User: The target is the ATP synthase F1 complex delta/epsilon subunit N-terminal domain-containing protein from a Candidatus Acetothermia bacterium.

Target sequence: MAGYSLAQMNVRLIGAERQVFSGEATALYAQGTEGWFGILSRHAPAIFALEDAPLRIVTDSGEHVFRVRAGVVHVRRDEVVILADEVSEGA

Starting nanobody, numbered sequentially: QVQLQESGGGLVQPGGSLRLSCAASGDVSSILALGWYRQSPGKQRELVATIFSDGYTHHVYSVKGRFTISRENAKNAWYLQMNSLKPEDTGVYYCHAWLRSGQVSWGQGTQVTVSS

In silico complex, binder last:
């Protein structure tokens, strides 16, 4: 089913000590300080704060789930960068 | 490769102000974002504020309105202006850079002590 995928965005998750994830994604969902939010391709430029929150990155091959402490999500065009103090895998 | 050096720490009374500086050298154009962390005695290190290369900033809740992160492009320098300091702001403050390569860089830290 080539060509049936959603538009992609580039997602990077970088902790205080190393990059934890880098890849193309169709969606990102997280529980921000003001509630759940989602990011799809062509999202307007934005910054979201994550205090201690789950973060879900949806790719064509499946979902990657992380828990992020003291994170900042920076969105610009189709680039999503999450900077975090501490990152763990799984919920 | 990026090297970071902090300065400006010291002893100050509650309600006082300090300005921390972070000087960067090396491949400074590779810096995606720069942040300040602090580590208080007996606590985990915590992110305090971040500034992205496009100028967007974020401050954690406990310092919002009191601390301001900023950048001086001409000097390859970043600052943390700390106003209305409280004893709980005491700690070692670290400059930290996220690089476009996915690598990170840390400074050596500067001590801030808020005590009467």
């Amino acid at each position: 089913m080539a060509g049936y995928s959603l538009a992609q965005m580039n997602v990077r998750l970088i902790g205080a000590e190393r990059q934890v994830f880098s890849g193309e994604a169709t969606a990102l969902y997280a529980q921000g300080t003001e509630g759940w939010f989602g990011i799809l391709s062509r999202h307007a430029p934005a910054i979201f704060a994550l205090e201690d929150a789950p973060l879900r990155i949806v790719t064509d091959s499946g979902e990657h789930v992380f828990r992020v402490r003291a994170g900042v999500v920076h969105v610009r065009r189709d680039e999503v960068v999450i900077l975090a103090d501490e990152v763990s895998e799984g919920a | 490769q990026v090297q970071l050096q902090e300065s400006g720490g010291g002893l100050v009374q509650p309600g006082g102000s300090l300005r921390l500086s972070c000087a960067a050298s090396g491949d400074v154009s590779s810096i995606l974002a720069l942040g300040w962390y602090r580590q208080s005695p007996g606590k985990q290190r915590e992110l305090v504020a971040t500034i992205f290369s496009d100028g967007y900033t974020h401050h954690v809740y406990s310092v919002k309105g009191r601390f301001t992160i900023s950048r001086e492009n001409a000097k390859n320098a970043w600052y943390l202006q700390m106003n209305s300091l409280k004893p709980e702001d005491t700690g070692v403050y670290y400059c930290h850079a996220w690089l476009r390569s996915g690598q990170v860089s840390w400074g050596q830290g500067t001590q801030v002590t808020v005590s009467s």

Advisor: All structures and effects of substitutions here come from prediction, not measurement.

User: The first round is D54N, in the nanobody's CDR2. What happens?

Advisor: It is predicted to bind more weakly. D54 hydrogen-bonds to target H74 and forms a salt bridge with target R76. Asparagine keeps the hydrogen bond but lacks the charge for the bridge, which probably explains the loss. The starting design remains the template.

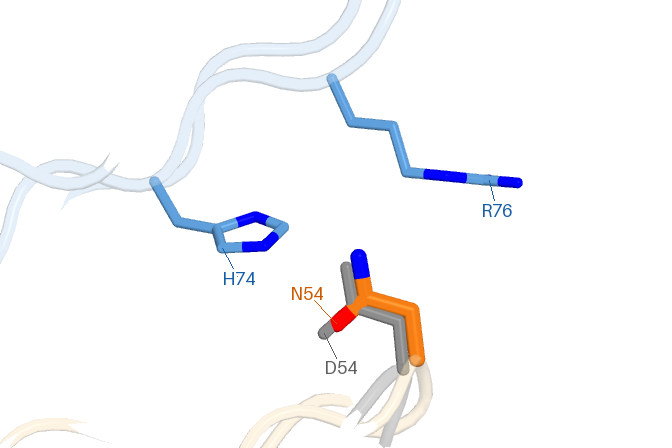
D54N beside target H74 and R76, with the old side chain gray, the new one orange and target residues blue. Throughout, dashed lines are the polar contacts of just the one model drawn; the discussion ignores those that don't recur across predictions.

User: What about D54S?

Advisor: The calculation disfavors it too. Serine also reaches target H74 and gives up the salt bridge, suggesting that charge pairing with target R76 matters in this template.

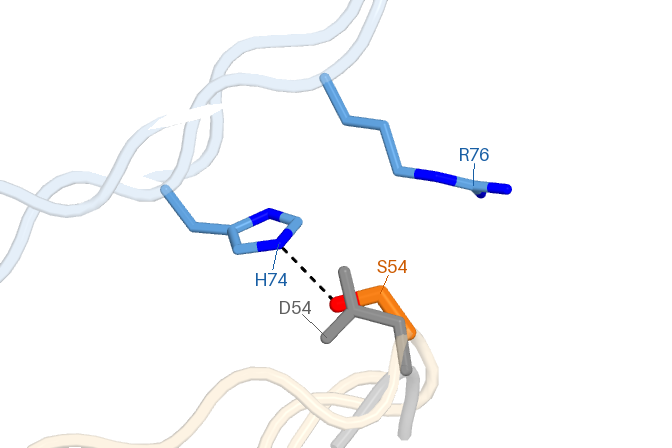
D54S with target H74 and R76.

User: And W98R, in CDR3?

Advisor: The modelled interface deteriorates. W98 rests against target I14 and L83 and hydrogen-bonds to the backbone of target G15. With arginine the nanobody docks differently, and R98 meets the target at D85, V72 and the A70 backbone. The new salt bridge to D85 apparently cannot make up for leaving the hydrophobic patch.

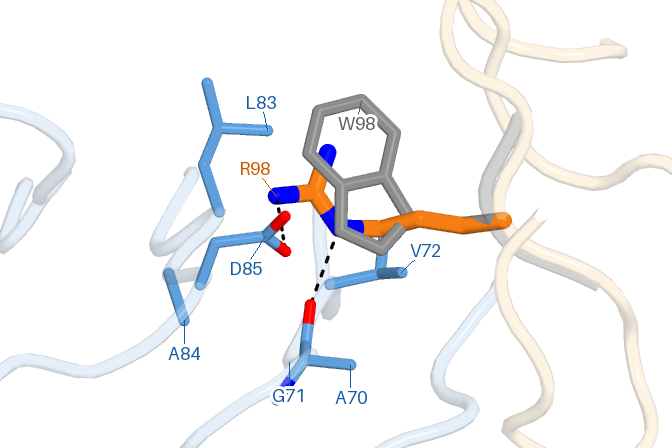
W98R near target A70, V72 and D85, with the old binder laid onto the new pose.

User: How does W98A fare?

Advisor: It is predicted to bind more tightly and becomes the template. Alanine retains only the contact with target I14, and several nanobody residues stop packing against target A16. However, nanobody L32, A33 and Q44 now meet target R12, L83 and R69, respectively. Removing the bulky ring may let the surrounding surface settle better.

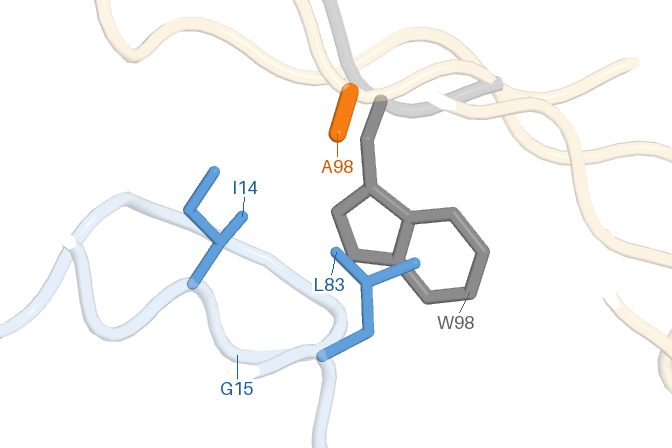
W98A with target I14, G15 and L83.

User: What do L32F in CDR1 and H96Y and G102R in CDR3 do together?

Advisor: They give a far poorer predicted binder, with no reliable docking arrangement. In the template, L32 touches target R12, H96 hydrogen-bonds to the target's A16 backbone, and G102 pairs backbone to backbone with target Q19. Every replacement is larger, so crowding is plausible, but none can be singled out.

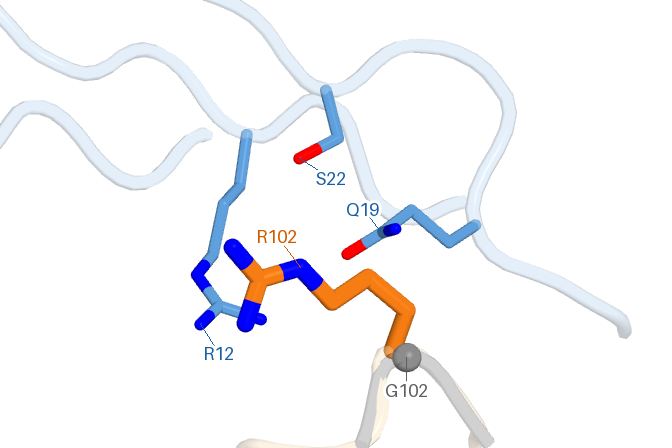
G102R near target R12, Q19 and S22, with the variant laid onto the earlier pose.

User: Next come D54S and Y56M in CDR2, with V104T in CDR3.

Advisor: The modelled interface improves, and all three enter the template. S54 still contacts target H74 and R76, without the salt bridge. Flexible M56 keeps tyrosine's contacts with target P45, I47 and H74 and adds A46. V104 only leaned on target E17, whereas T104, similar in shape but bearing a hydroxyl, packs against target A16 and E17 and hydrogen-bonds to their backbone. Since D54S alone was disfavored earlier, its partners may supply the gain, though neither is isolated.

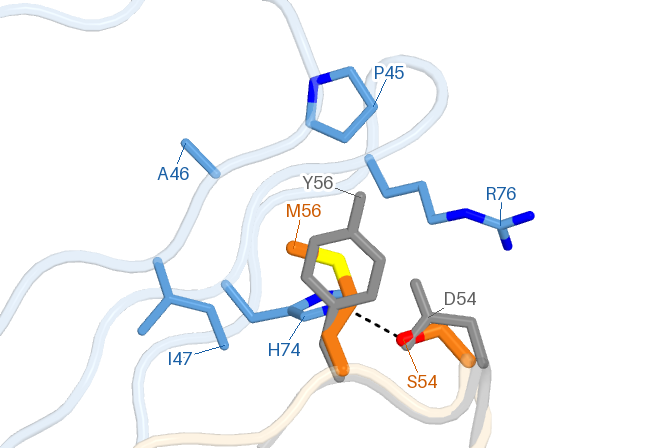
Y56M and D54S with target P45, A46, I47, H74 and R76.

User: What about L32A with S101K and G102A, both in CDR3?

Advisor: The calculation strongly disfavors the set and finds no convincing pose. Beforehand, L32 only grazes target R12, I14 and V81, S101 brushes target R12, and G102 has its backbone hydrogen bond to target Q19. These contacts don't reveal which substitution is responsible.

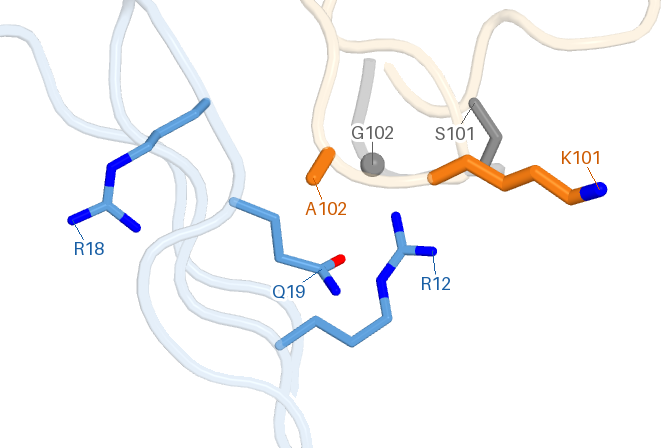
G102A and S101K with target R12, R18 and Q19.

User: And H58L, in CDR2?

Advisor: This is a better predicted binder and the new template. Histidine lay against target I47 and V72, and leucine extends that contact to F48 and A49. A nonpolar side chain seems to suit this hydrophobic stretch of strand. Elsewhere, nanobody A98 gains target L83, and nanobody R45 replaces Y37 against target D85.

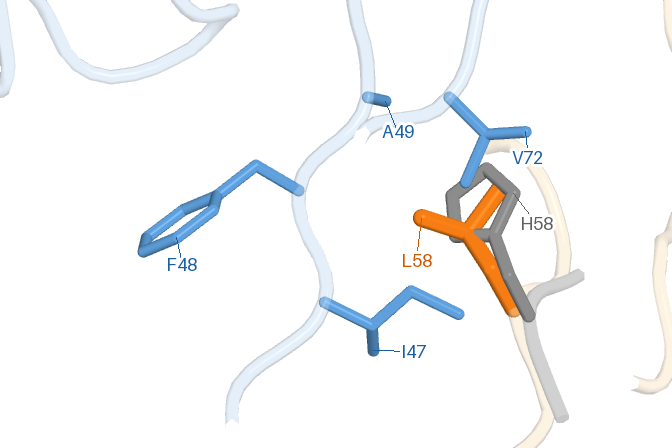
H58L with target I47, F48, A49 and V72.

User: What does S101K do by itself?

Advisor: Predicted binding is essentially unchanged, so the template stays. Lysine, like serine, only skims target R12, suggesting that this position contributes little directly.

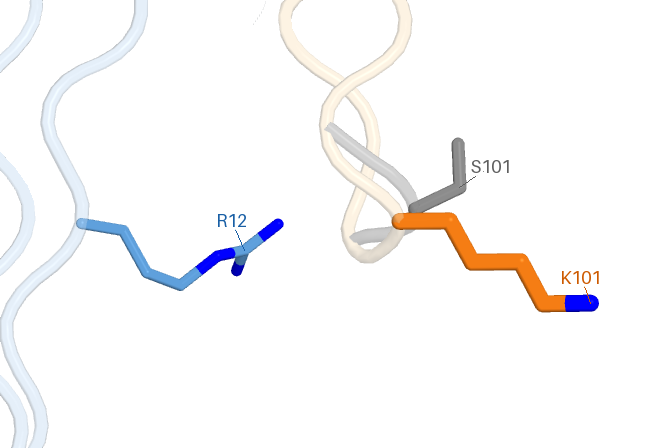
S101K beside target R12.

User: And G102A by itself?

Advisor: The calculation is about neutral, and it is not carried forward. Glycine is by now only loosely in touch with the target. The added methyl meets target I14 and Q19, but nanobody A98 loses I14, perhaps an even trade. With S101K also tolerated, the earlier triple's result may reflect L32A or the combination, although the template has since changed.

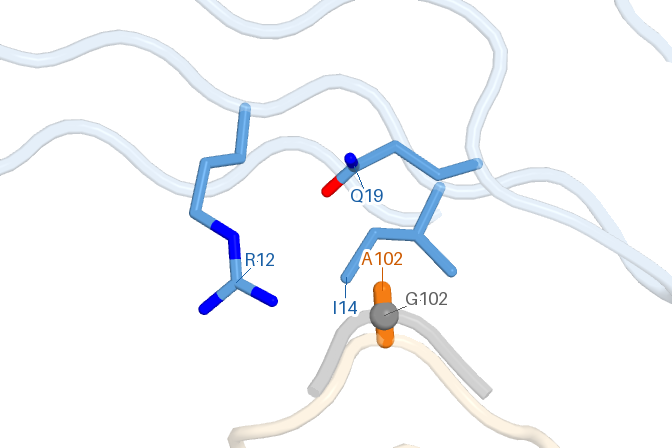
G102A with target R12, I14 and Q19.

User: How about A33M, in CDR1?

Advisor: It is predicted to bind more weakly. Alanine scarcely reaches target L83. Methionine packs against it, but nanobody A98 loses its own contact there, so the longer side chain may simply displace a useful neighbor.

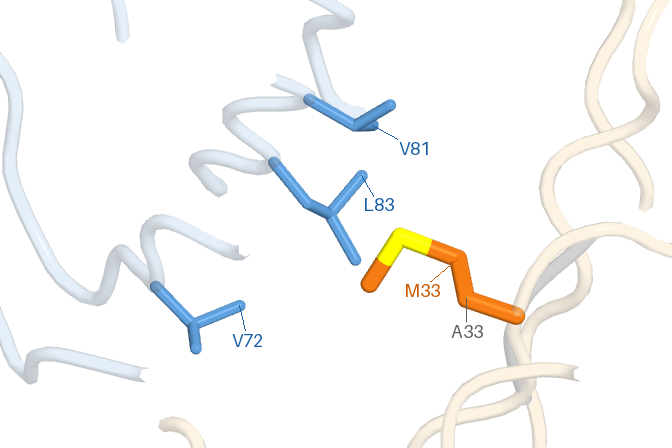
A33M with target V72, V81 and L83.

User: What follows from L32V, F52Y in CDR2, and A98W?

Advisor: The modelled interface deteriorates sharply, leaving no dependable pose. In the template, L32 touches target V81, F52 covers target I47, V72, H74, V81 and L83, and A98 meets target I14 and L83. Restoring tryptophan undoes an earlier gain and may contribute, but the effects cannot be separated.

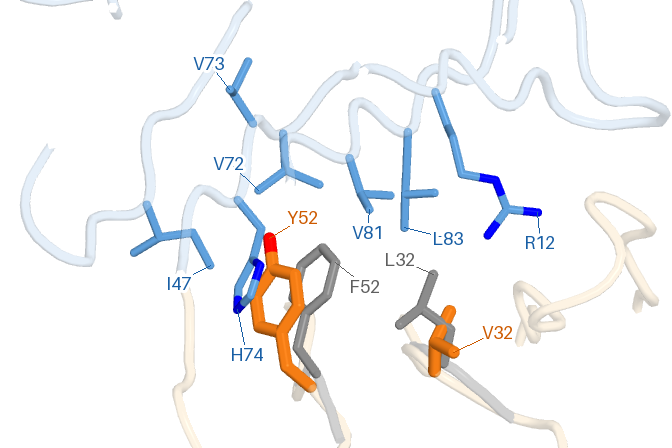
F52Y and L32V near target R12, I47, V72, H74, V81 and L83, with the variant laid onto the earlier pose.

User: And T50R, in CDR2?

Advisor: It is a much poorer predicted binder. Threonine sits against target V72, while arginine reaches to target L83 instead. Nanobody Q44 and R45 lose target R69, and new polar links to target D85 and E17 do not compensate. A long, charged side chain probably fits badly on this nonpolar surface.

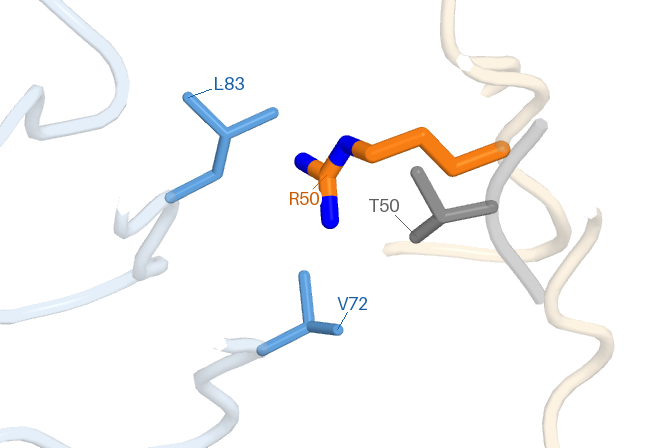
T50R with target V72 and L83.

User: What does T104I do?

Advisor: The calculation disfavors it. Isoleucine keeps the packing on target A16 and E17 and adds I14, but threonine's hydrogen bonds to the target backbone disappear, as does the one from nanobody H96 to target A16. Those polar links appear to be worth more than extra hydrophobic contact.

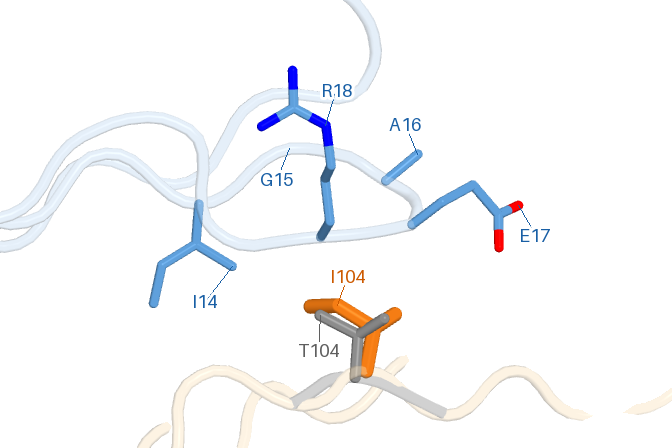
T104I beside the target segment from I14 to R18.

User: What about L58G, A98Y and T104E together?

Advisor: Binding is predicted to be far weaker, and no pose is trustworthy. Glycine removes the side chain covering target I47 to A49 and V72, tyrosine returns bulk beside target I14 and L83, and glutamate brings negative charge near target E17. Any of these could contribute.

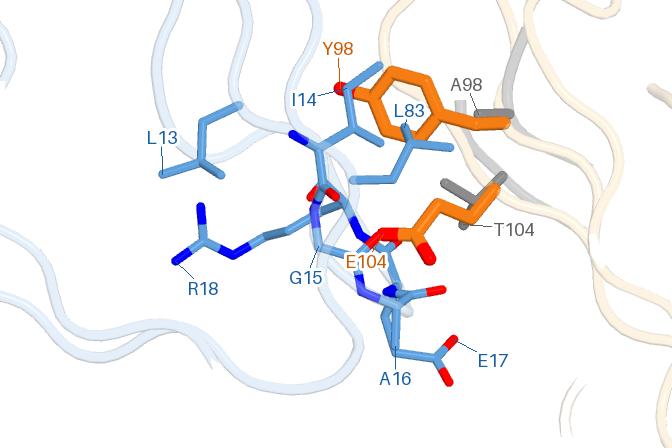
T104E and A98Y near target L13 to R18 and L83, with the variant laid onto the earlier pose.

User: And T104K?

Advisor: The modelled interface deteriorates. Lysine hydrogen-bonds to the target backbone at I14, G15 and A84, in place of threonine's bonds at A16 and E17. As with isoleucine, nanobody H96 loses its bond to target A16, so a larger residue here may disturb its neighbors.

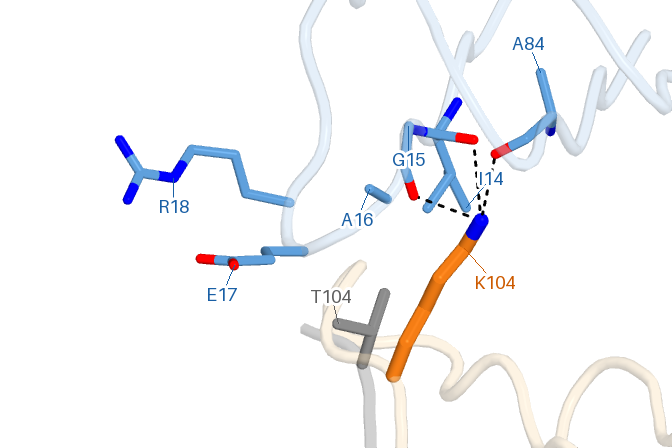
T104K with target I14 to R18 and A84.

User: How do T50F, F52L and S101E fare?

Advisor: They are heavily disfavored by the calculation, which cannot place the nanobody with confidence. T50 and F52 both rest on target V72, so enlarging one and shrinking the other may spoil their fit. S101 hardly contacts target R12, but the glutamate's effect is not isolated.

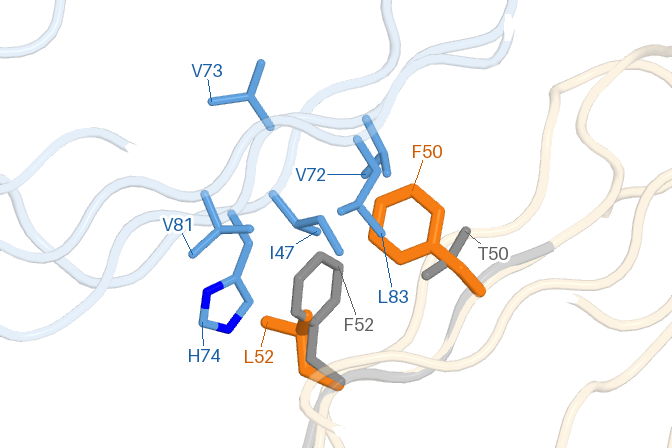
F52L and T50F near target I47, V72, H74, V81 and L83, with the variant laid onto the earlier pose.

User: What about T50Q?

Advisor: It is predicted to bind much more weakly. The nanobody shifts to another pose, where glutamine only brushes target V72, H74 and L83, without threonine's packing on V72. Glutamine is neutral, so charge alone is unlikely to explain the arginine result. Compactness probably matters here.

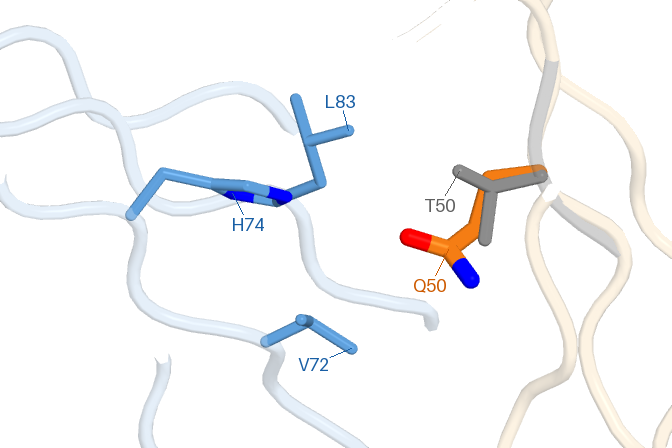
T50Q near target V72, H74 and L83, with the old binder laid onto the new pose.

User: And F52Y on its own?

Advisor: It makes a poorer predicted binder. Tyrosine keeps phenylalanine's contacts and adds a hydrogen bond to the target's V81 backbone. Nanobody L47 gains target V72, but nanobody T50 loses it and R45 stops packing on target D85. Accommodating the hydroxyl may cost more than its bond returns.

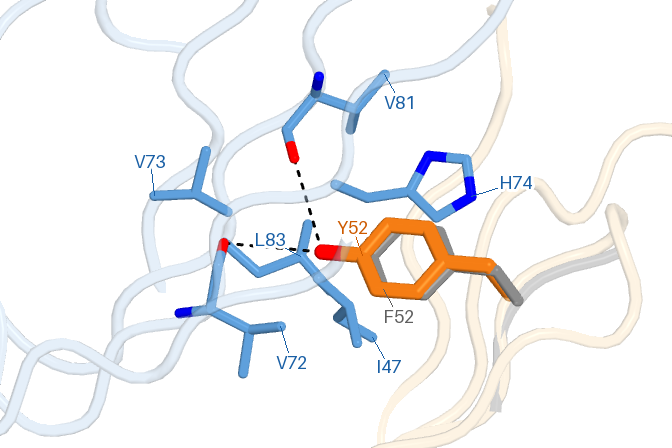
F52Y with target I47, V72, V73, H74, V81 and L83.

User: Which design comes out best overall?

Advisor: The template carrying D54S, Y56M, H58L, W98A and V104T, whose modelled interface is confident and far better than the starting one.

Its sequence: QVQLQESGGGLVQPGGSLRLSCAASGDVSSILALGWYRQSPGKQRELVATIFSSGMTLHVYSVKGRFTISRENAKNAWYLQMNSLKPEDTGVYYCHAALRSGQTSWGQGTQVTVSS

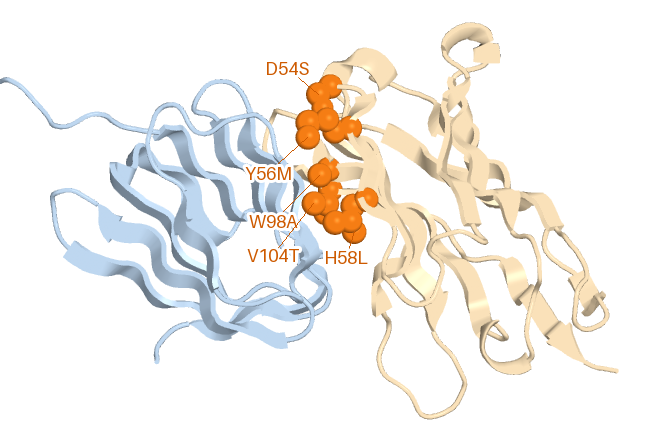
The final complex, with the target pale blue, the nanobody pale orange and the changed side chains as orange spheres.

User: What does this target want from a binder?

Advisor: The predictions favor nonpolar coverage of the target's strands around I47, V72 and L83, supplied by nanobody F52, L58 and compact T50. M56 extends that coverage, though it arrived with other substitutions. Small residues are preferred at nanobody positions 33 and 98. Position 54 hydrogen-bonds to target H74, and in the starting design aspartate, paired with target R76, outperforms the neutral alternatives tried.

The target's A16 and E17 loop suits hydrogen-bonding partners, namely nanobody H96, T104 and W106. Nanobody R100 bonds to target R12 through the backbone, while framework Q44 and R45 engage target R69, and R45 pairs with target D85. Nanobody positions 101 and 102 tolerate the single substitutions tried.

The calculations argue against long side chains at nanobody position 50, a hydroxyl on F52, bulk at 33 or 98, and larger residues at 104, even when they bring new contacts.